Substitutions in an antibody Fv directed against RidA

The site on the bacterial enamine deaminase RidA posed the problem of recognizing a largely polar surface. Its helices and adjoining loops presented glutamate, lysine and arginine side chains among small nonpolar residues. Covering such a surface strips water from charged groups, a cost that a binder has to repay through its own interactions.

Target sequence: MPWEDQYGYAQAVQVGDTIYVSGQLSHDDKGNMVGPAKLDASGRIADHANMEVQMRQTYANAKKILARFGASLADVVEEVLYVTDMETAFAAAGPVRKEAYGSQKPKVASTILVTPRLALPTQLIEIKFVAKV

Starting Fv: VH: DVQLQESGPSLVKPSQTLSLTCSVTGDSEFFPYWSWIRKFPGNRLEYMGYVFSDDSSYYNPSLKSRISITRDTSKNQYYLDLNSVTTEDTATYYCANLVYGYWGQGTLVTVSA VL: DIVLTQSPATLSVTPGNSVSLSCRASQSVPISLHWYQQKSHESPRLLIKYGKYRVSGIPSRFRGRGRGTRFRLSINSVETEDFGMYFCQQYNNGRYTFGGGTKLEIK

Here is the predicted structure of the unmutated complex.
């Protein structure tokens, strides 16, 4: 498709020295969400227990995408964390981000905010990344 | 899966340096560091410290003058050196990653004359 | 550093009864407190993360609650396999600390 050739990979686009990574979530290699949230009877998120599991997988997926461009999480300069619950997300972000970036003080401009809902009903987190190579 | 194994001497004399090795096998590429923890007789746990792949580190202030944690990335091994040991350093020593809940089996080190 | 104080130091219980273990932090740790079980000659096992979330495979008789500076671990209908040490643990500013532990033993 012409638009696919124009944008490269569906999950990321490189323009010059900058890689714009589409919002990542916790999908596995088969496209299934790792750690889907439990839903209540109305189909809404019942609890946020899997926030940490989804966050870890999201960083792992970003690492895989960046590797396709010869880049790594070390090249990330900006991230935005879209979460469904601040308390569980903030508690997990400290240790998970240090592990993901391999540093006690990740050198990444970071924003975290709460949103009522993400694209999938069981989704707790999505992260947007920008990398410079 | 990730597997951890501590190795080193089970007996060390007072004033010597205690040196232990943590060997990590399996898919550990996402875990750029491992911690050392020890359990004293009487069942108290003490977090000792870690080192990250960027050479950043944390050492428990109570051990800071005596402890060194290093690594050899080519062997996927992490090392604990604890200088000037006394009988108070008798403990079971663990390597672990506390974020993911991976622990080695632990190795008992006795400090005795 | 943040000091975690666990009480009681020893808790004697008859199997089938319920118990509650306490962990108090010297400073607030919002929900960043975790519970471990360690049986004799075994490595610690993570039970509860973030005050209340059971790790996969942990029986439902283990329940955590609390936030800030005061946390509790409850074990409903204690089984013989539950005897051993229980530790709370926190993470703050790249620093991990453990509580002094509670020994759960048969009455």
């Amino acid at each position: 498709m012409p638009w696919e050739d124009q944008y490269g990979y569906a999950q990321a686009v490189q323009v010059g020295d900058t890689i714009y990574v589409s919002g990542q979530l916790s999908h596995d290699d088969k496209g299934n969400m790792v750690g889907p949230a439990k839903l209540d009877a109305s189909g809404r998120i019942a609890d946020h227990a899997n926030m940490e599991v989804q966050m870890r997988q999201t960083y792992a997926n970003a690492k895989k995408i960046l590797a396709r461009f010869g880049a790594s999480l070390a090249d990330v300069v900006e991230e935005v964390l879209y979460v469904t619950d601040m308390e569980t997300a903030f508690a997990a972000a400290g240790p998970v981000r240090k592990e993901a970036y391999g540093s006690q003080k990740p050198k990444v401009a970071s924003t975290i905010l709460v949103t009522p809902r993400l694209a999938l009903p069981t989704q707790l987190i999505e992260i947007k990344f920008v990398a410079k190579v | 899966d990730v597997q951890l194994q501590e190795s080193g001497p089970s007996l060390v004399k007072p004033s010597q340096t205690l040196s232990l090795t943590c060997s990590v096998t399996g898919d550990s590429e996402f875990f750029p560091y491992w911690s050392w923890i020890r359990k004293f007789p009487g069942n108290r746990l003490e977090y000792m410290g870690y080192v990250f792949s960027d050479d950043s580190s944390y050492y428990n202030p109570s051990l800071k003058s005596r402890i060194s944690i290093t690594r050899d990335t080519s062997k996927n091994q992490y090392y604990l050196d604890l200088n000037s040991v006394t009988t108070e350093d008798t403990a079971t020593y663990y390597c672990a990653n506390l974020v993911y809940g991976y622990w080695g089996q632990g190795t008992l080190v006795t400090v005795s004359a | 550093d943040i000091v975690l104080t666990q009480s009681p130091a020893t808790l004697s219980v008859t199997p089938g009864n319920s118990v509650s273990l306490s962990c108090r932090a010297s400073q607030s740790v919002p929900i960043s407190l975790h519970w471990y079980q360690q049986k004799s000659h075994e490595s610690p096992r993570l039970l509860i993360k973030y005050g209340k979330y059971r790790v996969s495979g942990i029986p439902s008789r283990f329940r955590g609650r609390g936030r800030g500076t005061r946390f509790r671990l409850s074990i409903n209908s204690v089984e013989t396999e539950d005897f051993g040490m229980y530790f709370c643990q926190q993470y703050n500013n790249g620093r991990y600390t453990f509580g002094g532990g509670t020994k759960l033993e048969i009455k």

Binder residues are marked HC (heavy chain) or LC (light chain), and unmarked residues belong to RidA. Numbering is sequential along each chain. All structures and effects came from computation and interface scoring, and none was measured experimentally. Each design was made from, and compared with, the best one so far, termed the baseline.

The first design combined HC D54S with LC G94N and was predicted to impair binding. HC D54 had lain against S103 and hydrogen-bonded to it, while LC G94 had only grazed K98 and Q104. The variant could not be placed reliably on the target, so the loss could not be assigned to either substitution.

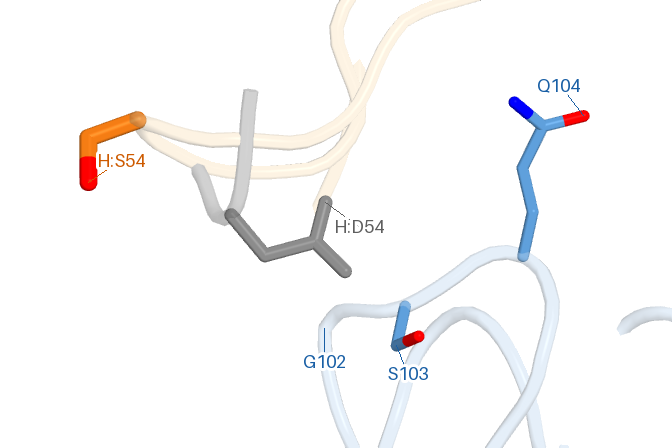
HC D54S overlaid on the baseline pose near G102, S103 and Q104, with the old side chain in gray, the new one in orange and target residues in blue. The close-ups each come from a single predicted structure, whose polar contacts are dashed; the description keeps to bonds found in a majority of the models.

HC Y100E together with LC Y50I was far inferior by the score. HC Y100 had hydrogen-bonded to R56 and rested on R56 and E99, and LC Y50 had hydrogen-bonded to E52 while covering E52, A91 and A92. Neither replacement offered an aromatic ring, but no dependable complex emerged to show which loss mattered.

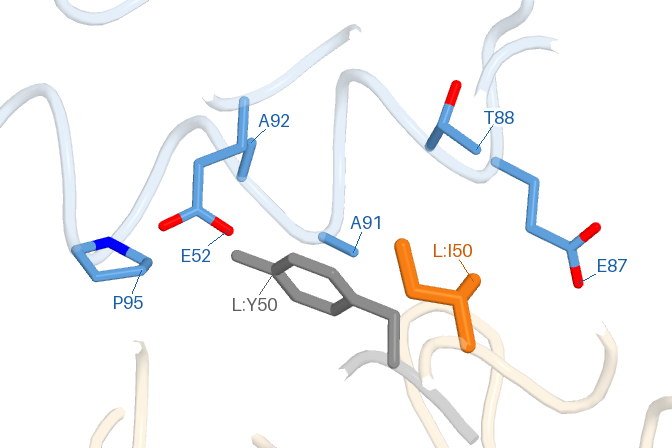
LC Y50I with target E52, E87, T88, A91, A92 and P95.

Pairing HC F30Y with LC Y50G was predicted to impair binding severely. The binding mode became uncertain. HC F30 had been only marginally in contact with A60 and E99, so removal of the entire LC Y50 side chain from E52 and the alanines seemed the likelier cause.

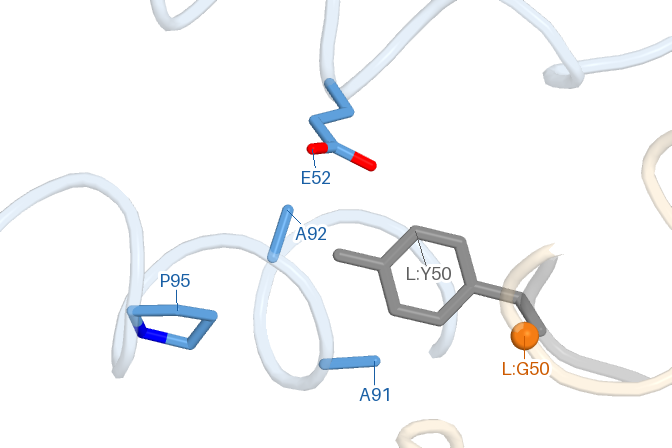
LC Y50G overlaid on the baseline pose near target E52, A91, A92 and P95.

HC V99L was predicted to improve binding greatly and became the baseline. In CDR-H3, the valine had touched E99 and made a backbone hydrogen bond to R56. The leucine lacked that bond but packed against E52, P95, V96 and E99. Its extra carbon probably let it reach the nonpolar patch formed by P95 and V96, burying more hydrophobic surface.

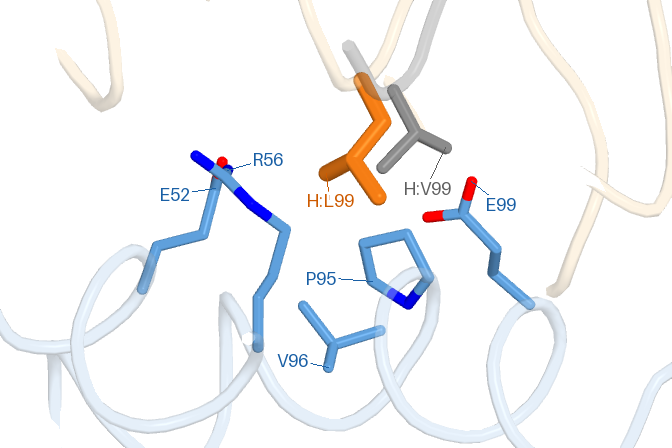
HC V99L among target E52, R56, P95, V96 and E99.

HC P32N left the score essentially unchanged and was not retained. Whereas the CDR-H1 proline had simply rested on E99, the asparagine also touched G102 and formed hydrogen bonds with E99 involving the backbone of each residue. The HC E29 backbone gained a bond to K63. These bonds may only have repaid the cost of desolvation and of losing proline's rigidity.

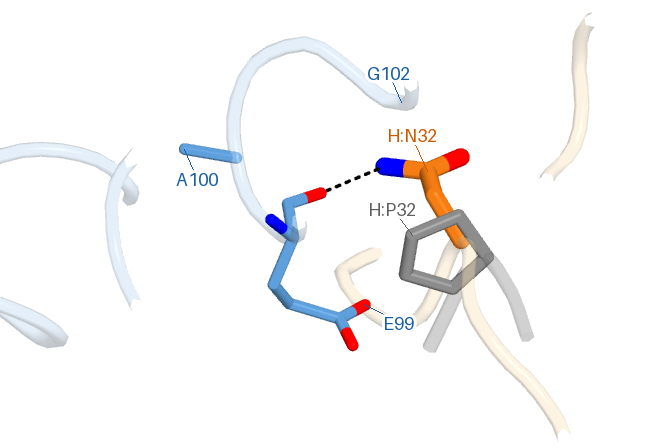
HC P32N beside target E99, A100 and G102.

By the score, LC I31Y was far inferior to the baseline. The CDR-L1 isoleucine had fitted against E87, T88 and A91, and the variant had no well-defined placement. The larger ring may have been too bulky for this helical surface.

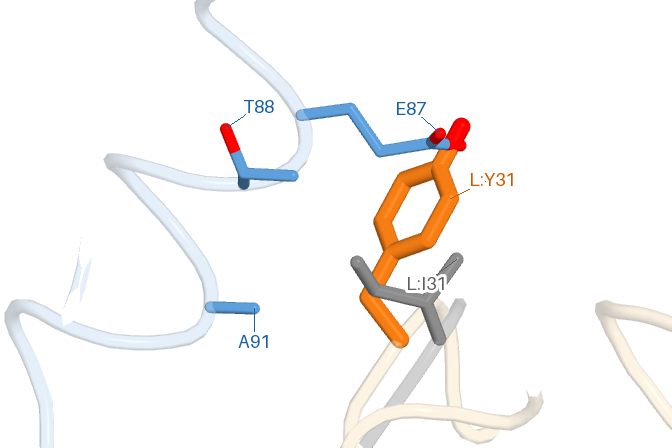
LC I31Y overlaid on the baseline pose near target E87, T88 and A91.

HC F30N was predicted to have no appreciable effect on binding, and the baseline was kept. The phenylalanine, which in this baseline lay against K63, gave way to a residue with no persistent target contact, and the HC S57 backbone lost its hydrogen bond to Q104. Neither interaction appeared essential.

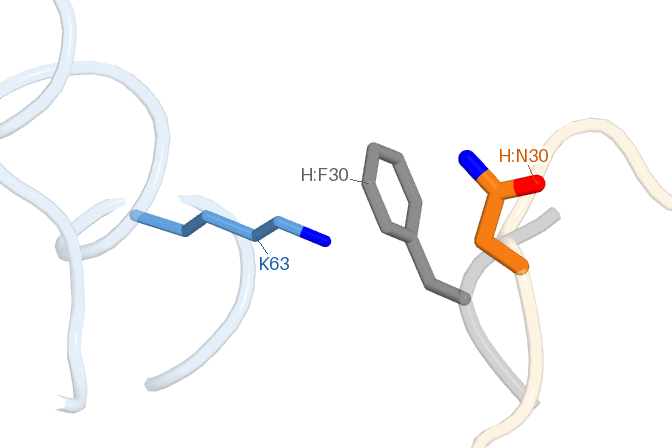
HC F30N near target K63.

The design carrying HC Y100F and LC G94R was predicted to impair binding greatly. HC Y100 had contacted R56 and E99, and LC G94 had brushed K98. Phenylalanine removed only a hydroxyl, whereas arginine added bulk and positive charge near a target lysine. The latter was a plausible cause, but without a reliable model or separate variants this remained conjecture.

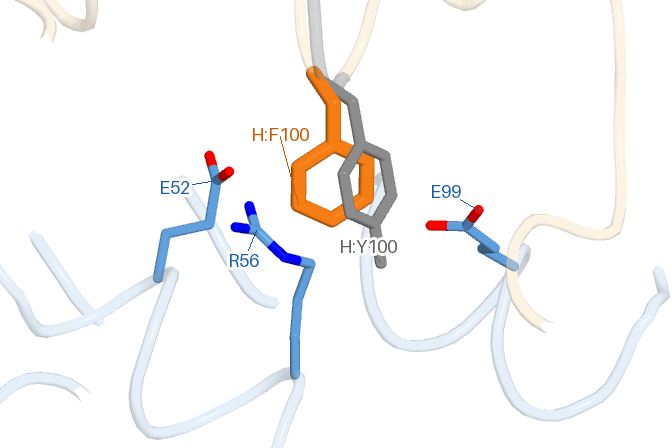
HC Y100F overlaid on the baseline pose near target E52, R56 and E99.

HC F52Y was comparable to the baseline by the score and was not carried forward. Both rings lay against K98, G102, S103 and Q104, and the added hydroxyl found no hydrogen-bond partner on the target. This CDR-H2 position appeared to act through its aromatic face.

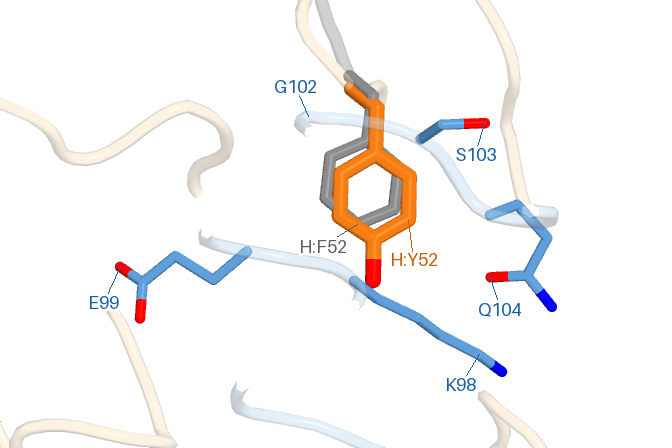
HC F52Y with target K98, E99, G102, S103 and Q104.

With HC S53T, predicted binding stayed about the same, and the baseline stood. The serine had scarcely reached G102, while the threonine hydrogen-bonded to its backbone. A bond that replaces one to water often brings little net gain, which may have been the case here.

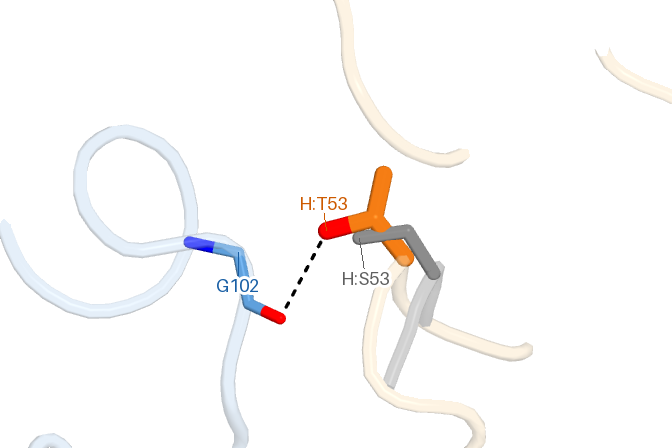
HC S53T beside target G102.

HC P32H combined with LC K49H was inferior by the score. HC H32 kept contact with E99 and added a backbone hydrogen bond to it. The framework residue LC K49 had formed a salt bridge with E52, albeit near the like charge of R56, whereas LC H49 bonded to the A49 backbone instead. Elsewhere, hydrogen bonds appeared from HC Y33 to Q104 and from the HC L99 backbone to R56, while HC S57 lost its bond to Q104 and LC Y91 its contact with target G94. Loss of the salt bridge may have outweighed the gains, although neither substitution was tested alone.

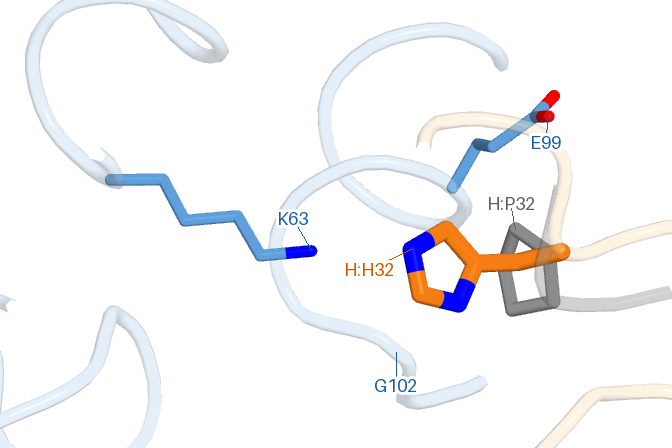
HC P32H near target K63, E99 and G102.

HC S56F was predicted to impair binding. The serine's hydrogen bond to the Q104 backbone was replaced by ring packing against Q104, and the neighboring HC S57 backbone bond disappeared too. Because the latter had been lost without penalty in HC F30N, the missing hydroxyl or the added bulk was the more probable explanation.

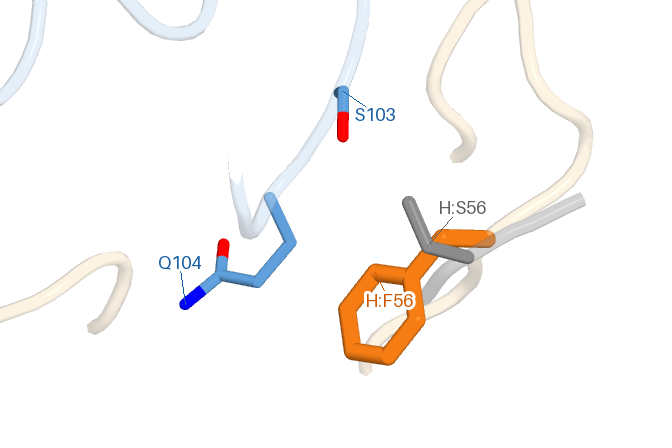
HC S56F beside target S103 and Q104.

Introducing HC Y58F and HC L99Y gave a design far inferior by the score. No trustworthy complex was obtained. HC Y58 had made only glancing contact with Q104, whereas HC L99 had sat among E52, P95, V96 and E99. This suggested, without isolating the effect, that tyrosine was too large or too polar for the space that leucine filled.

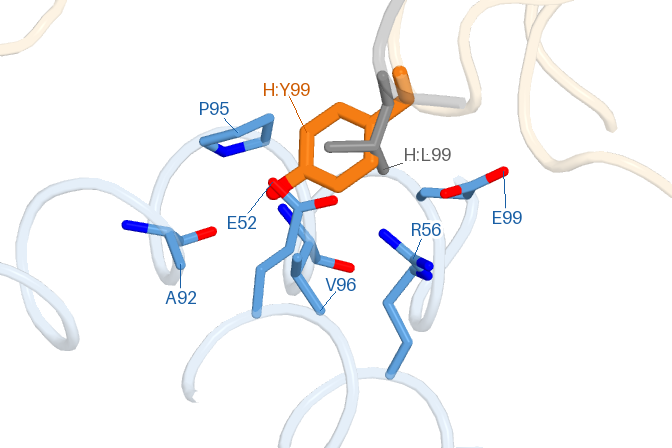
HC L99Y overlaid on the baseline pose near target E52, R56, A92, P95, V96 and E99.

HC Y100E with LC K49R scored on a par with the baseline and was not adopted. HC E100 preserved the packing against R56 and E99 and formed a salt bridge with R56, but it also approached the negative charge of E99. LC R49 reproduced the lysine's salt bridge to E52 and its proximity to R56. Attraction and repulsion may have roughly cancelled. The tolerance of HC Y100E here pointed to LC Y50I as the main liability in their earlier pairing.

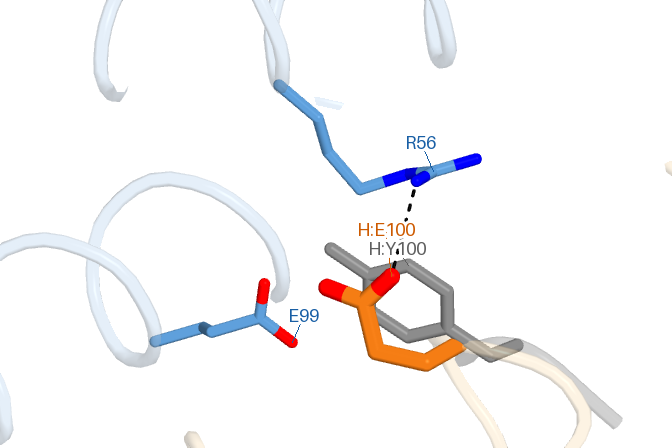
HC Y100E with target R56 and E99.

LC Y50M was predicted to impair binding severely. Methionine could supply neither the tyrosine's hydrogen bond to E52 nor its flat ring over A91 and A92, and the variant's orientation on RidA was unresolved. This single substitution implicated the CDR-L2 tyrosine directly, in agreement with the isoleucine and glycine designs, though it did not distinguish the ring's role from the hydroxyl's.

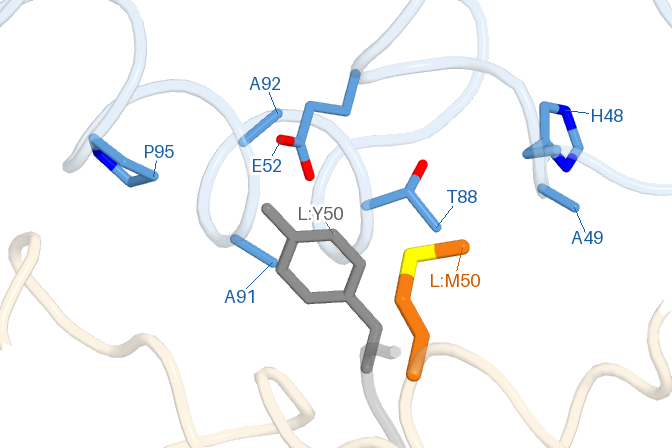
LC Y50M among target H48, A49, E52, T88, A91, A92 and P95.

HC Y33S was superior by the score and joined HC V99L in the baseline. In the preceding baseline the tyrosine had only leaned on E99, whereas the serine hydrogen-bonded to it. HC Y100 meanwhile ceased to pack against E99. A hydroxyl close to the CDR-H1 backbone was presumably better placed to satisfy the carboxylate than one at the end of a ring.

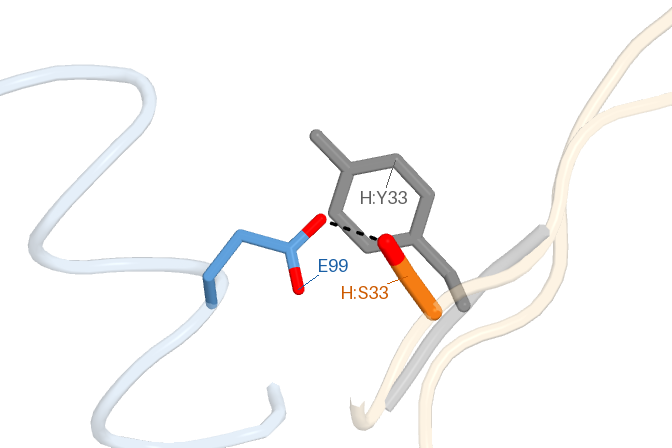
HC Y33S beside target E99.

HC F30N together with HC P32N was predicted to improve binding, and both were retained. HC F30 had just grazed A60, and HC N30 remained peripheral, near A60, K63 and E99. HC N32 kept the proline's contacts with E99 and G102 and added hydrogen bonds with E99 involving the backbone of each residue, although HC S53 lost a bond to the G102 backbone present in this baseline. Each substitution had been neutral alone before HC Y33S. The gain could therefore have arisen from their combination or from the smaller neighboring serine, and the contacts did not settle which.

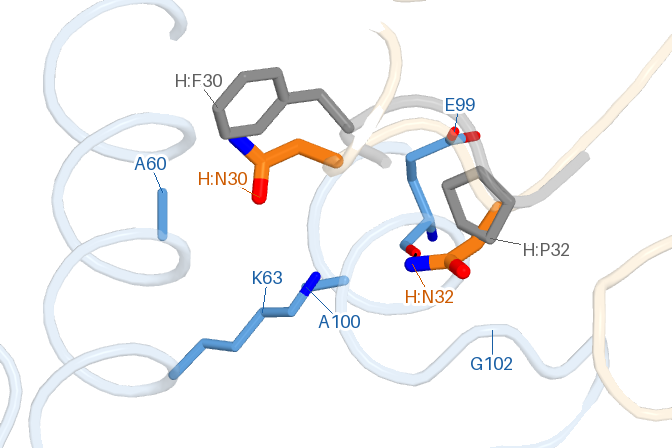
HC P32N and HC F30N with target A60, K63, E99, A100 and G102.

This last design was the best overall. It carried HC F30N, HC P32N, HC Y33S and HC V99L with an unchanged light chain, was far superior to the starting Fv by the score, and had a confidently modelled interface.

Final Fv: VH: DVQLQESGPSLVKPSQTLSLTCSVTGDSENFNSWSWIRKFPGNRLEYMGYVFSDDSSYYNPSLKSRISITRDTSKNQYYLDLNSVTTEDTATYYCANLLYGYWGQGTLVTVSA VL: DIVLTQSPATLSVTPGNSVSLSCRASQSVPISLHWYQQKSHESPRLLIKYGKYRVSGIPSRFRGRGRGTRFRLSINSVETEDFGMYFCQQYNNGRYTFGGGTKLEIK

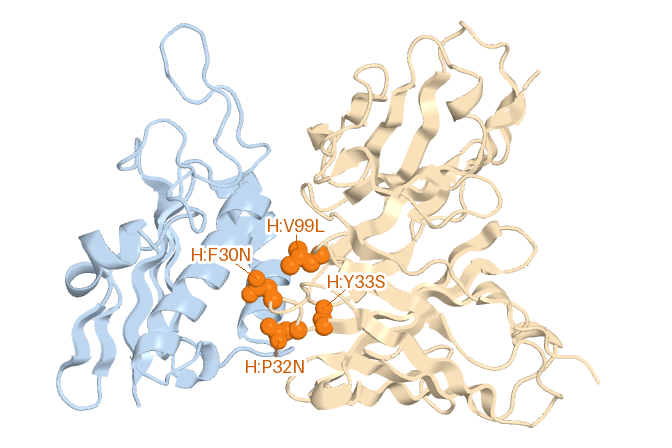
The whole final complex, with RidA in pale blue, the Fv in pale orange and the side chains that differ from the start as orange spheres.

Taken together, the predictions favored a medium-sized aliphatic side chain against P95 and V96, with leucine at HC 99 giving the largest gain. Around E99 they favored compact, neutral hydrogen-bonding residues, namely HC N32 and HC S33 alongside the original HC N97. The loop from G102 to Q104 was suited by phenylalanine or tyrosine at HC 52 and by small polar residues such as HC D54 and HC S56. On the light chain, the preferred arrangement was tyrosine at LC 50 against E52, A91 and A92, isoleucine at LC 31, and lysine or arginine at LC 49 to pair with E52. The salt bridge from LC R67 to E87 and the packing of LC Y53 and LC Y91 were present in the final model but were never probed.

The predictions argued against replacing LC Y50 and against aromatic bulk at LC 31 or HC 56. Less certainly, since the evidence came from paired substitutions, they also disfavored tyrosine at HC 99, histidine at LC 49 and larger residues in place of LC G94. Additional hydrogen bonds or salt bridges did not by themselves ensure better predicted binding, and substitutions that were neutral on one baseline merited another test in combination once their neighbors had changed.